The target is an HPt domain-containing protein from Cyclobacteriaceae: MYKQIKPDMIFHYFDQDIELINEILELVMDLNIQDLKQLMPLYDLGEIAAIKQKFHKSKPVFGFLGASGVNQHIEKIEEDIQNKFPIHHNELLVLLDELETDLQDFLKKTMDKKDLS

The starting binder is a nanobody, numbered sequentially along its chain: EVQLVESGGGVVQPGGSLRLSCAASGFTFHISLMYWYRQAAGIERELIASIYAGGITDYVDSVKGRFTISRDNSENTMYLQMNSLRAEDTGLYYCAAISVRSWLRSDEPEYWGQGTLVTVSS

Folding the sequences together gives this model.
């Protein structure tokens, strides 16, 4: 069903706390995913360290979501941001769109599940 | 009240080992991000190791392969195993933490311990 997230890992890490899960996922979509979609201006300015910082900030929370595919792609770019970012940036954007869609769908289901209980 | 309390520092000869502990209370430990920083005399604190709830770790190059960060969620305690110690590892070692919620909004640790001194000398 989901392309990038693993619901079992999300429930495990957050102790089945639906309200916390919903809050964290909204922050990830509003902050982390948006930051990663806006890296090209940093690259154009030569701000390689800033890009690395954005990656370091995102990888742990993506780990909580089970988004290992997104993290593996980020790690590939991190090996040599200067040379690999322009090669792999567009695929990263695709993976981030998939992650965001998964989170939106997951949030809908956790809200419906809360209403049924 | 959040508290982070380091212990395990001491005097050790080059090539020796020490294990630092950081006992935490007052926050949800198992989903927090935890760090070790060190500060040598006359320089700024530097991040040396990070550990996250999923067991993901990260190290600066100068300690990679010699230091191991770990956590025990049942004891609310983080550890730093330091092997093959060198004179340049001398310094004050700080435990630091940030909640996942705060970390999503900030790059700075939210909580700091008082530090434990490590001296590597012959």
């Amino acid at each position: 069903m989901y392309k990038q997230i693993k619901p079992d890992m999300i429930f495990h890490y957050f102790d089945q706390d639906i309200e916390l899960i919903n809050e964290i996922l909204e922050l990830v979509m509003d902050l982390n995913i948006q930051d990663l979609k806006q890296l090209m201006p940093l690259y154009d300015l030569g701000e390689i360290a800033a890009i690395k910082q954005k990656f370091h900030k995102s990888k742990p929370v993506f780990g909580f979501l089970g988004a290992s595919g997104v993290n593996q792609h980020i790690e590939k770019i991190e090996e040599d941001i200067q040379n690999k970012f322009p090669i792999h940036h567009n695929e990263l954007l695709v993976l981030l769109d998939e992650l965001e869609t998964d989170l939106q769908d997951f949030l809908k289901k956790t809200m419906d599940k809360k209403d049924l209980s | 009240e959040v508290q982070l309390v380091e212990s395990g520092g001491g005097v050790v000869q080059p090539g020796g080992s020490l294990r630092l502990s950081c006992a935490a209370s007052g926050f949800t430990f198992h989903i927090s991000l935890m760090y070790w920083y060190r500060q040598a005399a006359g320089i700024e604190r530097e991040l040396i190791a990070s550990i996250y709830a999923g067991g993901i770790t990260d190290y600066v190059d100068s300690v990679k392969g010699r230091f191991t960060i770990s956590r025990d969620n049942s004891e609310n305690t983080m550890y730093l195993q330091m092997n093959s110690l060198r004179a340049e590892d001398t310094g004050l070692y700080y435990c630091a933490a940030i909640s996942v919620r705060s970390w999503l909004r900030s790059d700075e640790p939210e909580y700091w311990g008082q530090g434990t001194l490590v001296t590597v000398s012959s």

Every structure and binding effect described here is computed, and none is measured.

The first mutant, W103P, replaces a tryptophan in the binder's CDR3 that rests against target K57 and P60 and makes a backbone hydrogen bond to K57. Introducing W103P lowers the predicted affinity, so the start remains the running best. The mutant cannot be placed reliably on the target. Proline restricts the backbone and lacks an amide hydrogen, so it may distort the loop.

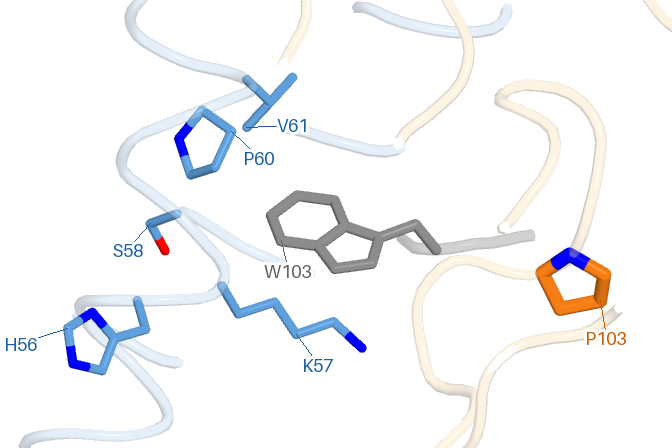
W103P is laid onto the earlier pose near target K57, P60 and V61, with the old side chain gray, the new one orange and target residues blue. In every panel, a dashed line is a polar contact in that particular model; only those that persist from model to model count as bonds in the text.

L104M alters the neighboring leucine, which sits against target I24, L27, V28 and V61. Versus the running best, this mutant is predicted to be an equally good binder, and L104 stays. Methionine reaches the same residues, so one flexible nonpolar chain apparently substitutes for the other.

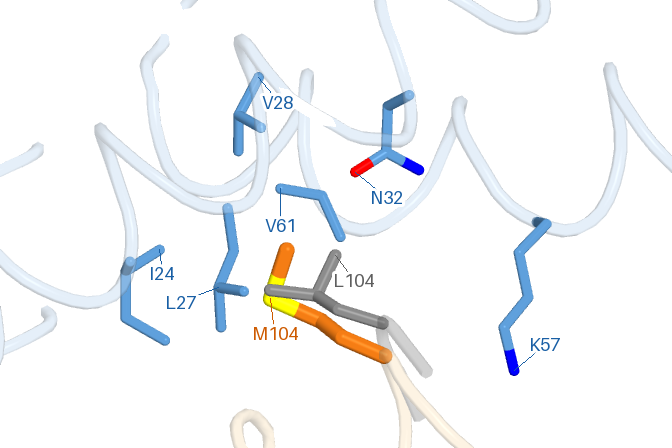
L104M is shown with target I24, L27, V28 and V61.

L104S takes the same leucine off that nonpolar patch and puts in a small polar serine. Its computed effect on binding is essentially nothing, and the swap is set aside. Serine only grazes target L27, L31, N32 and K57, but binder W103 gains contact with target H56, which may offset the lost packing.

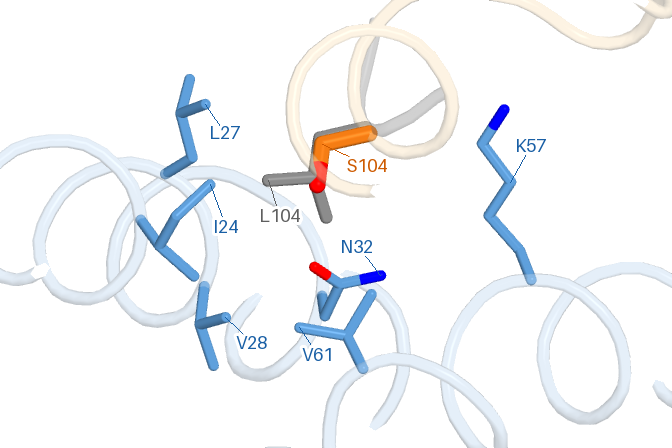
L104S is shown with target I24, L27, N32 and K57.

In CDR1, H30D replaces a histidine that hydrogen-bonds to target D15. The mutant is expected to bind about as well as the running best, which is unchanged. Aspartate finds no lasting contact, suggesting that this bond to a target loop contributes little.

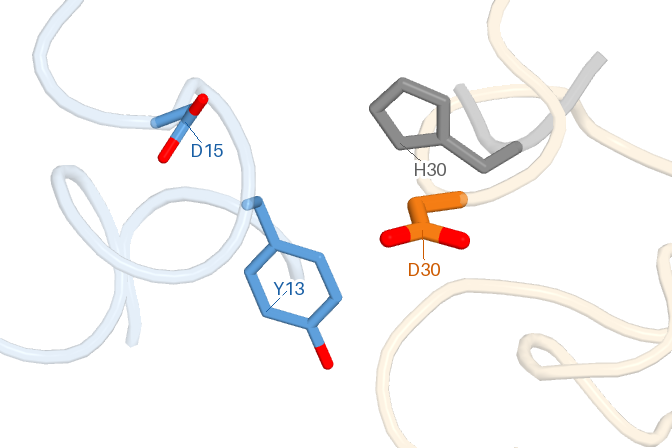
H30D appears beside target Y13 and D15.

S106R changes a CDR3 serine that makes a backbone hydrogen bond to target K57. Against the running best, it ties on modelled affinity and is not kept. The bond survives, as backbone bonds often do when side chains change. Binder H30 and G54 also gain contacts with target Y13, to no evident benefit.

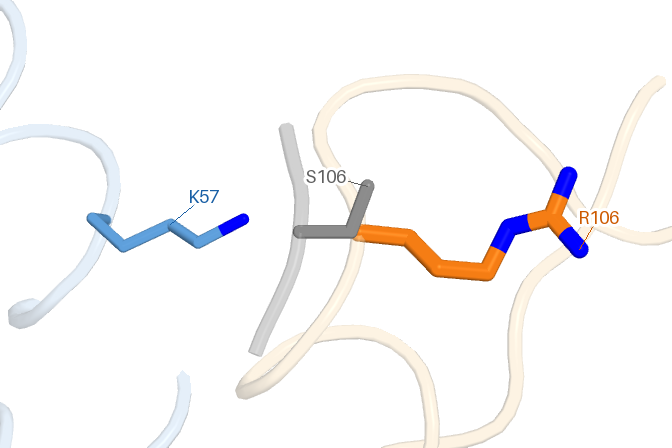
S106R appears beside target K57.

D58N removes the charge from a CDR2 aspartate that only brushes target H56. Compared with the running best, the prediction is equivalent binding, so D58 stays. Asparagine hydrogen-bonds to target H56 while binder S106 loses its backbone bond to target K57, and the two changes may cancel.

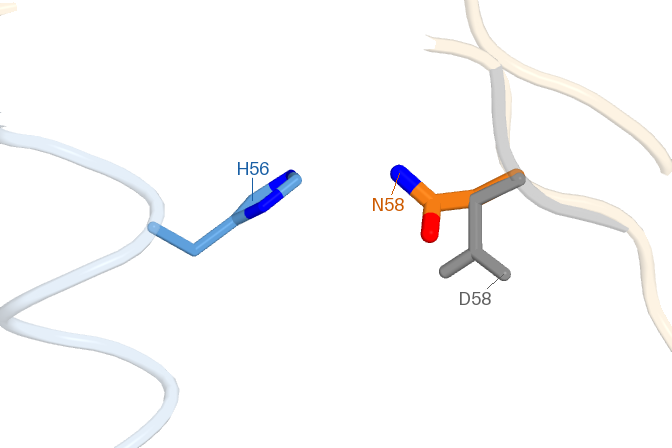
D58N is shown near target H56, with the old binder laid onto the new pose.

Also in CDR2, I56Y replaces an isoleucine that has no consistent contact with the target. Introducing it raises the predicted affinity, and this mutant becomes the running best. Tyrosine lies against target K59 and P60 and hydrogen-bonds to K59. The likely gain is an aromatic ring covering surface that isoleucine leaves unused, with proline a good partner for its flat face.

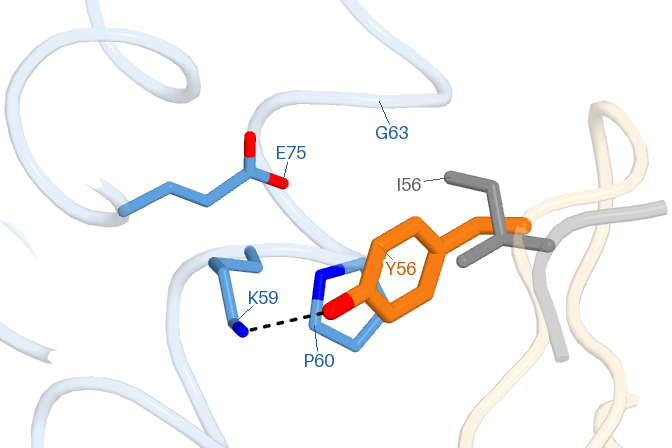
I56Y is drawn with target K59, P60, G63 and E75.

I31T swaps a CDR1 isoleucine that leans on target Y13. Versus the running best, the mutant is modelled as an equally good binder and is not carried forward. Threonine keeps that contact and adds a backbone hydrogen bond to Y13. Its similarly branched shape may be enough to do the same job.

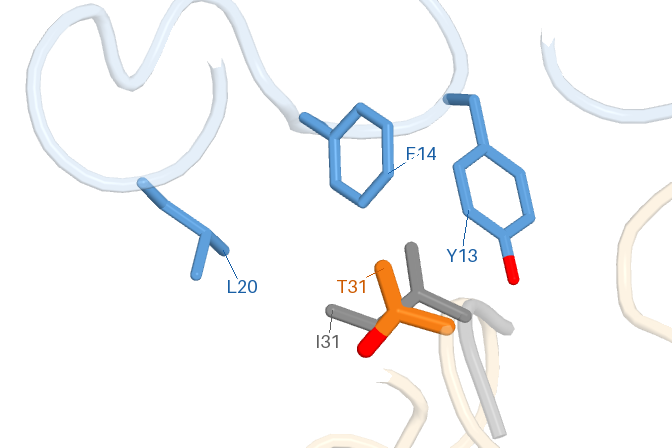
I31T is drawn with target Y13, F14 and L20.

A53V enlarges a CDR2 alanine that, in the running best, hardly reaches target F64. Its predicted effect is to improve binding, and it joins I56Y in the running best. Valine nestles against target Y13, F14 and F64. Its extra carbons probably fill space in this aromatic cluster and shield nonpolar surface from water.

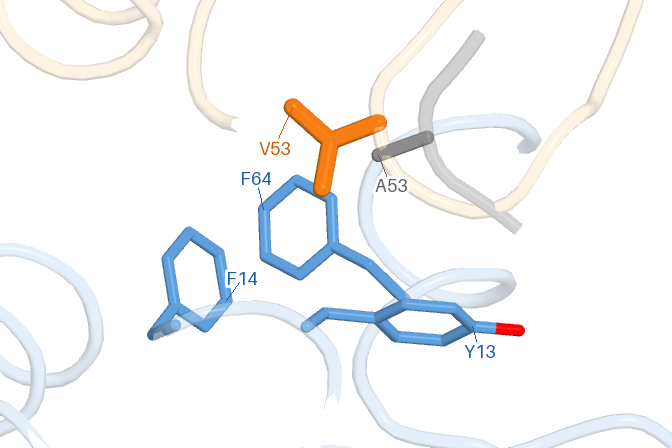
A53V is shown with target Y13, F14 and F64.

W103Q returns to the CDR3 tryptophan, which now contacts target K57, P60 and V61 and retains its backbone bond to K57. The mutant is expected to bind worse and is dropped. Glutamine only skims K57 and V61, although binder L104 picks up contact with V61. A polar amide seems a poor match for this largely nonpolar surface.

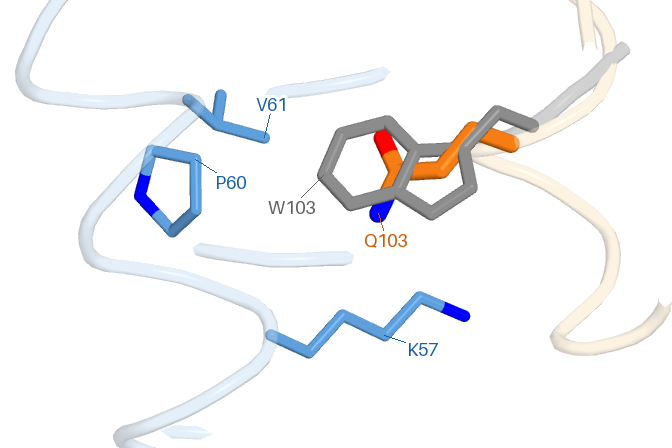
W103Q is shown with target K57, P60 and V61.

L104N puts an amide in place of the leucine that now touches target I24, L27 and V28. Against the running best, it loses heavily on predicted affinity and is discarded. Asparagine instead contacts target L31 and hydrogen-bonds to N32, while binder D58 loses its packing against target H56. Since serine is tolerated in the starting design, polarity alone is an unlikely explanation. The shifted contacts or the changed background may matter.

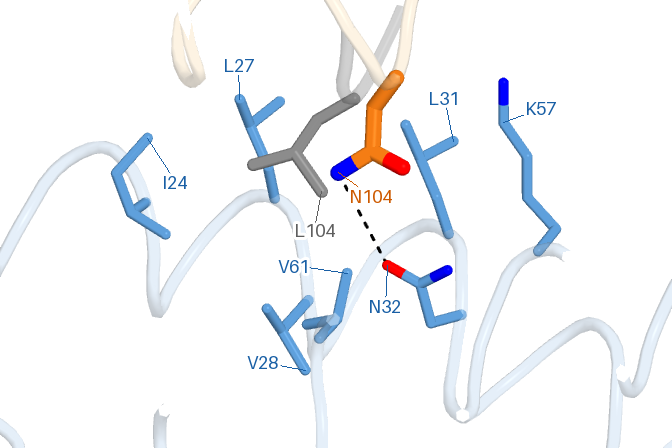
L104N appears among target I24, L27, V28, L31 and N32.

L104V shortens the same leucine where it meets target I24, L27 and V28. Compared with the running best, computed binding is weaker, so leucine stays. Valine holds I24 and L27 but misses V28, and binder D58 loses both its hydrogen bond and its packing with target H56. Both valine and asparagine disturb that separate contact, hinting that position 104 affects how the whole binder sits.

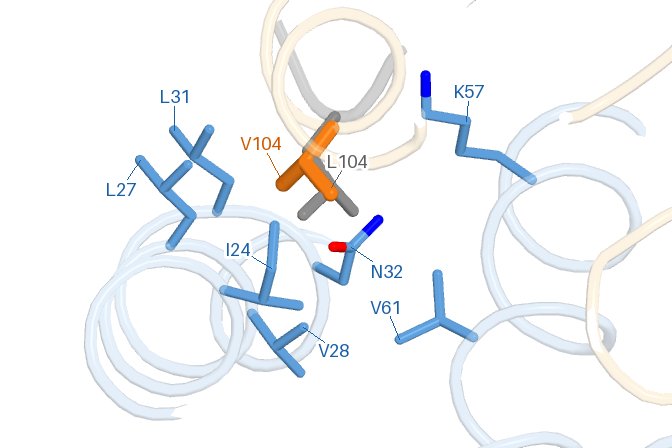
L104V appears among target I24, L27, V28 and V61.

Y56F removes the hydroxyl from the binder tyrosine that hydrogen-bonds to target K59 and lies against K59 and P60. Introducing it preserves the predicted affinity, and the running best keeps Y56. Phenylalanine retains only the P60 contact, which suggests that the ring on proline matters more than the bond to lysine.

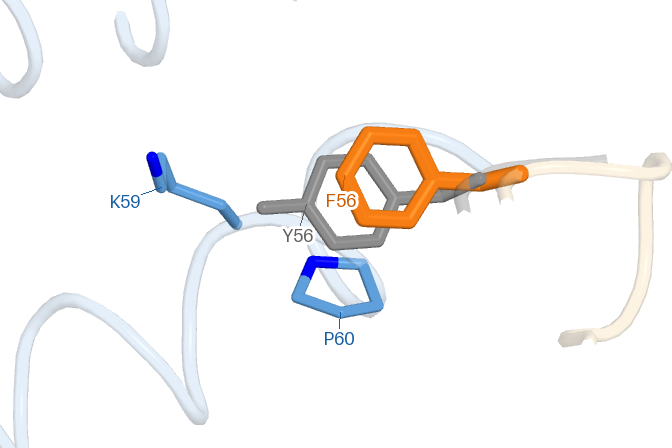
Y56F is drawn with target K59 and P60.

Y56W puts a larger ring system in place of that tyrosine on target K59 and P60. Versus the running best, it is predicted to be just as good a binder, and tyrosine again stays. Tryptophan also contacts only P60. All three aromatic residues share this contact, making it the likeliest source of their advantage over isoleucine.

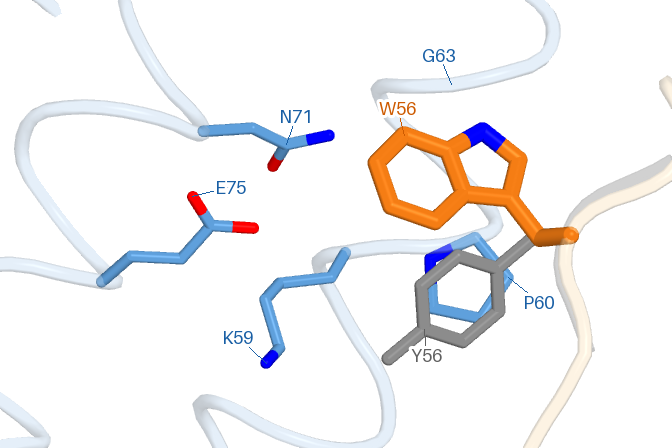
Y56W is drawn with target K59, P60, G63, N71 and E75.

In CDR3, R101L replaces an arginine that lies against target E23 and forms a salt bridge with it. The computed effect is improved binding, and the swap enters the running best. Leucine still touches E23 and adds target L20 and I24. An exposed salt bridge competes with water, so covering the nonpolar part of this helix is plausibly worth more than pairing the charges.

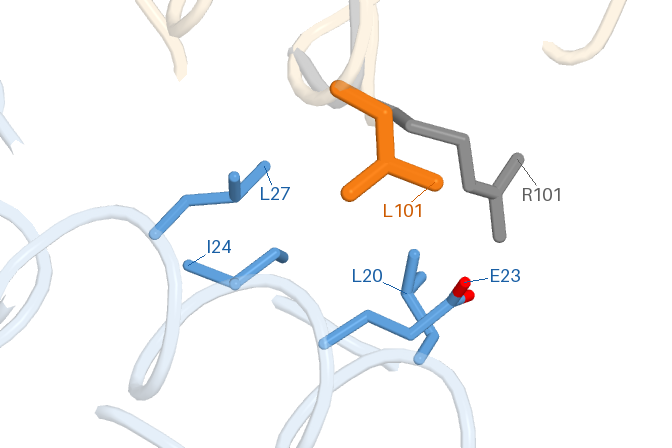
R101L is shown with target L20, E23, I24 and L27.

L101F exchanges that new leucine, seated on target L20, E23 and I24, for an aromatic residue. The mutant is modelled to bind worse, and L101 is retained. Phenylalanine touches the same residues, so the contacts do not explain the loss. Its larger, rigid ring may fit the helix surface less comfortably.

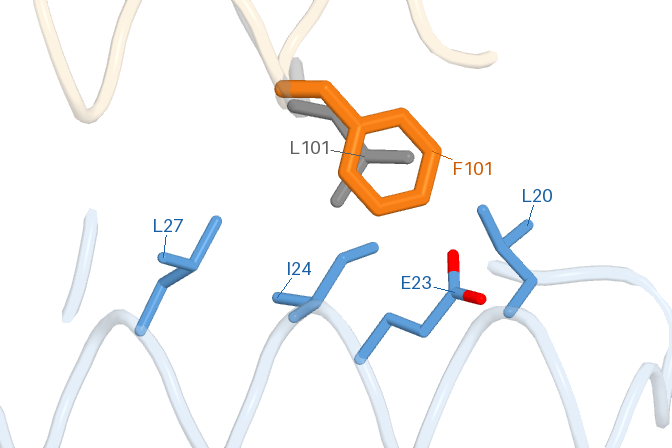
L101F is shown with target L20, E23, I24 and L27.

L33V trims a CDR1 leucine that has no persistent target contact in the running best. The mutant wins on predicted affinity and becomes the running best. Valine has no persistent contact either, but binder Y56 gains packing against target K59. The effect may be indirect, through the way neighboring loops settle, though the contacts leave the cause uncertain.

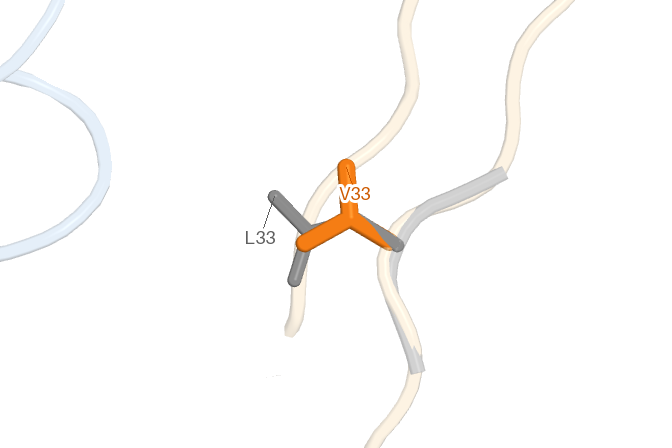
L33V is shown with no target residue close enough to draw.

W103M replaces the tryptophan that covers target K57, P60 and V61 and makes a backbone bond to K57. Compared with the running best, expected binding is equivalent, so W103 stays. Methionine keeps only V61, while binder V100 gains target F14 and binder L104 gains target V61. Unlike proline or glutamine, a flexible nonpolar chain appears adequate here, perhaps because its neighbors make up the difference.

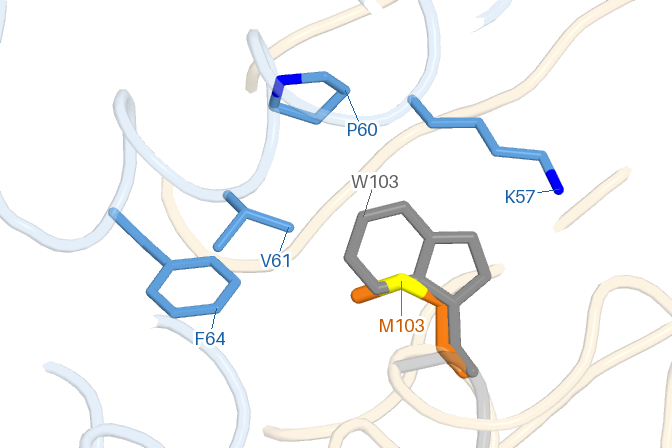
W103M is shown with target K57, P60, V61 and F64.

The best design overall is L33V+A53V+I56Y+R101L, which is predicted to bind far better than the start and has a confidently modelled interface: EVQLVESGGGVVQPGGSLRLSCAASGFTFHISVMYWYRQAAGIERELIASIYVGGYTDYVDSVKGRFTISRDNSENTMYLQMNSLRAEDTGLYYCAAISVLSWLRSDEPEYWGQGTLVTVSS

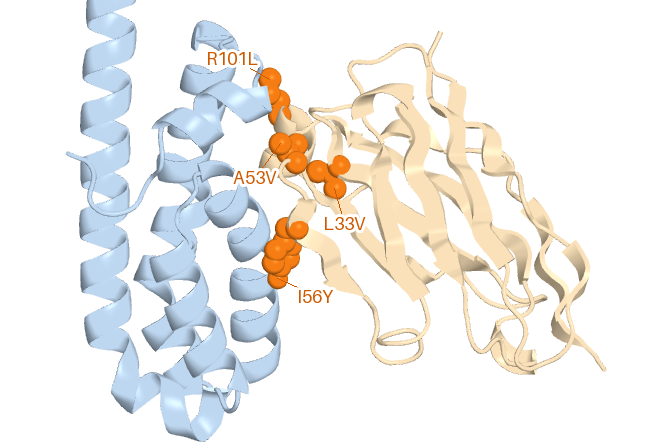
The final complex shows the target in pale blue and the binder in pale orange, with side chains that differ from the start as orange spheres.

For this target, the predictions favor well-fitted nonpolar side chains on CDR2 and CDR3. In CDR2, they favor valine at 53 against target Y13, F14 and F64, and an aromatic ring at 56 over target P60. In CDR3, they favor leucine at 101 against target L20, E23 and I24, tryptophan or methionine at 103 on target V61, and leucine at 104 on target I24 and L27, although methionine and serine match it in the starting design. Valine is preferred to leucine at binder position 33, apparently for indirect reasons.

The final model also places binder Y52 on target P60 and binder V100 on target F64, and pairs binder D107 with target K57 in a salt bridge, but no swap tests these contacts. The predictions argue against proline or glutamine at 103, asparagine or valine at 104, and phenylalanine at 101. Added hydrogen bonds at binder positions 31 and 58 bring no computed gain, so shape and nonpolar coverage look like the better guides.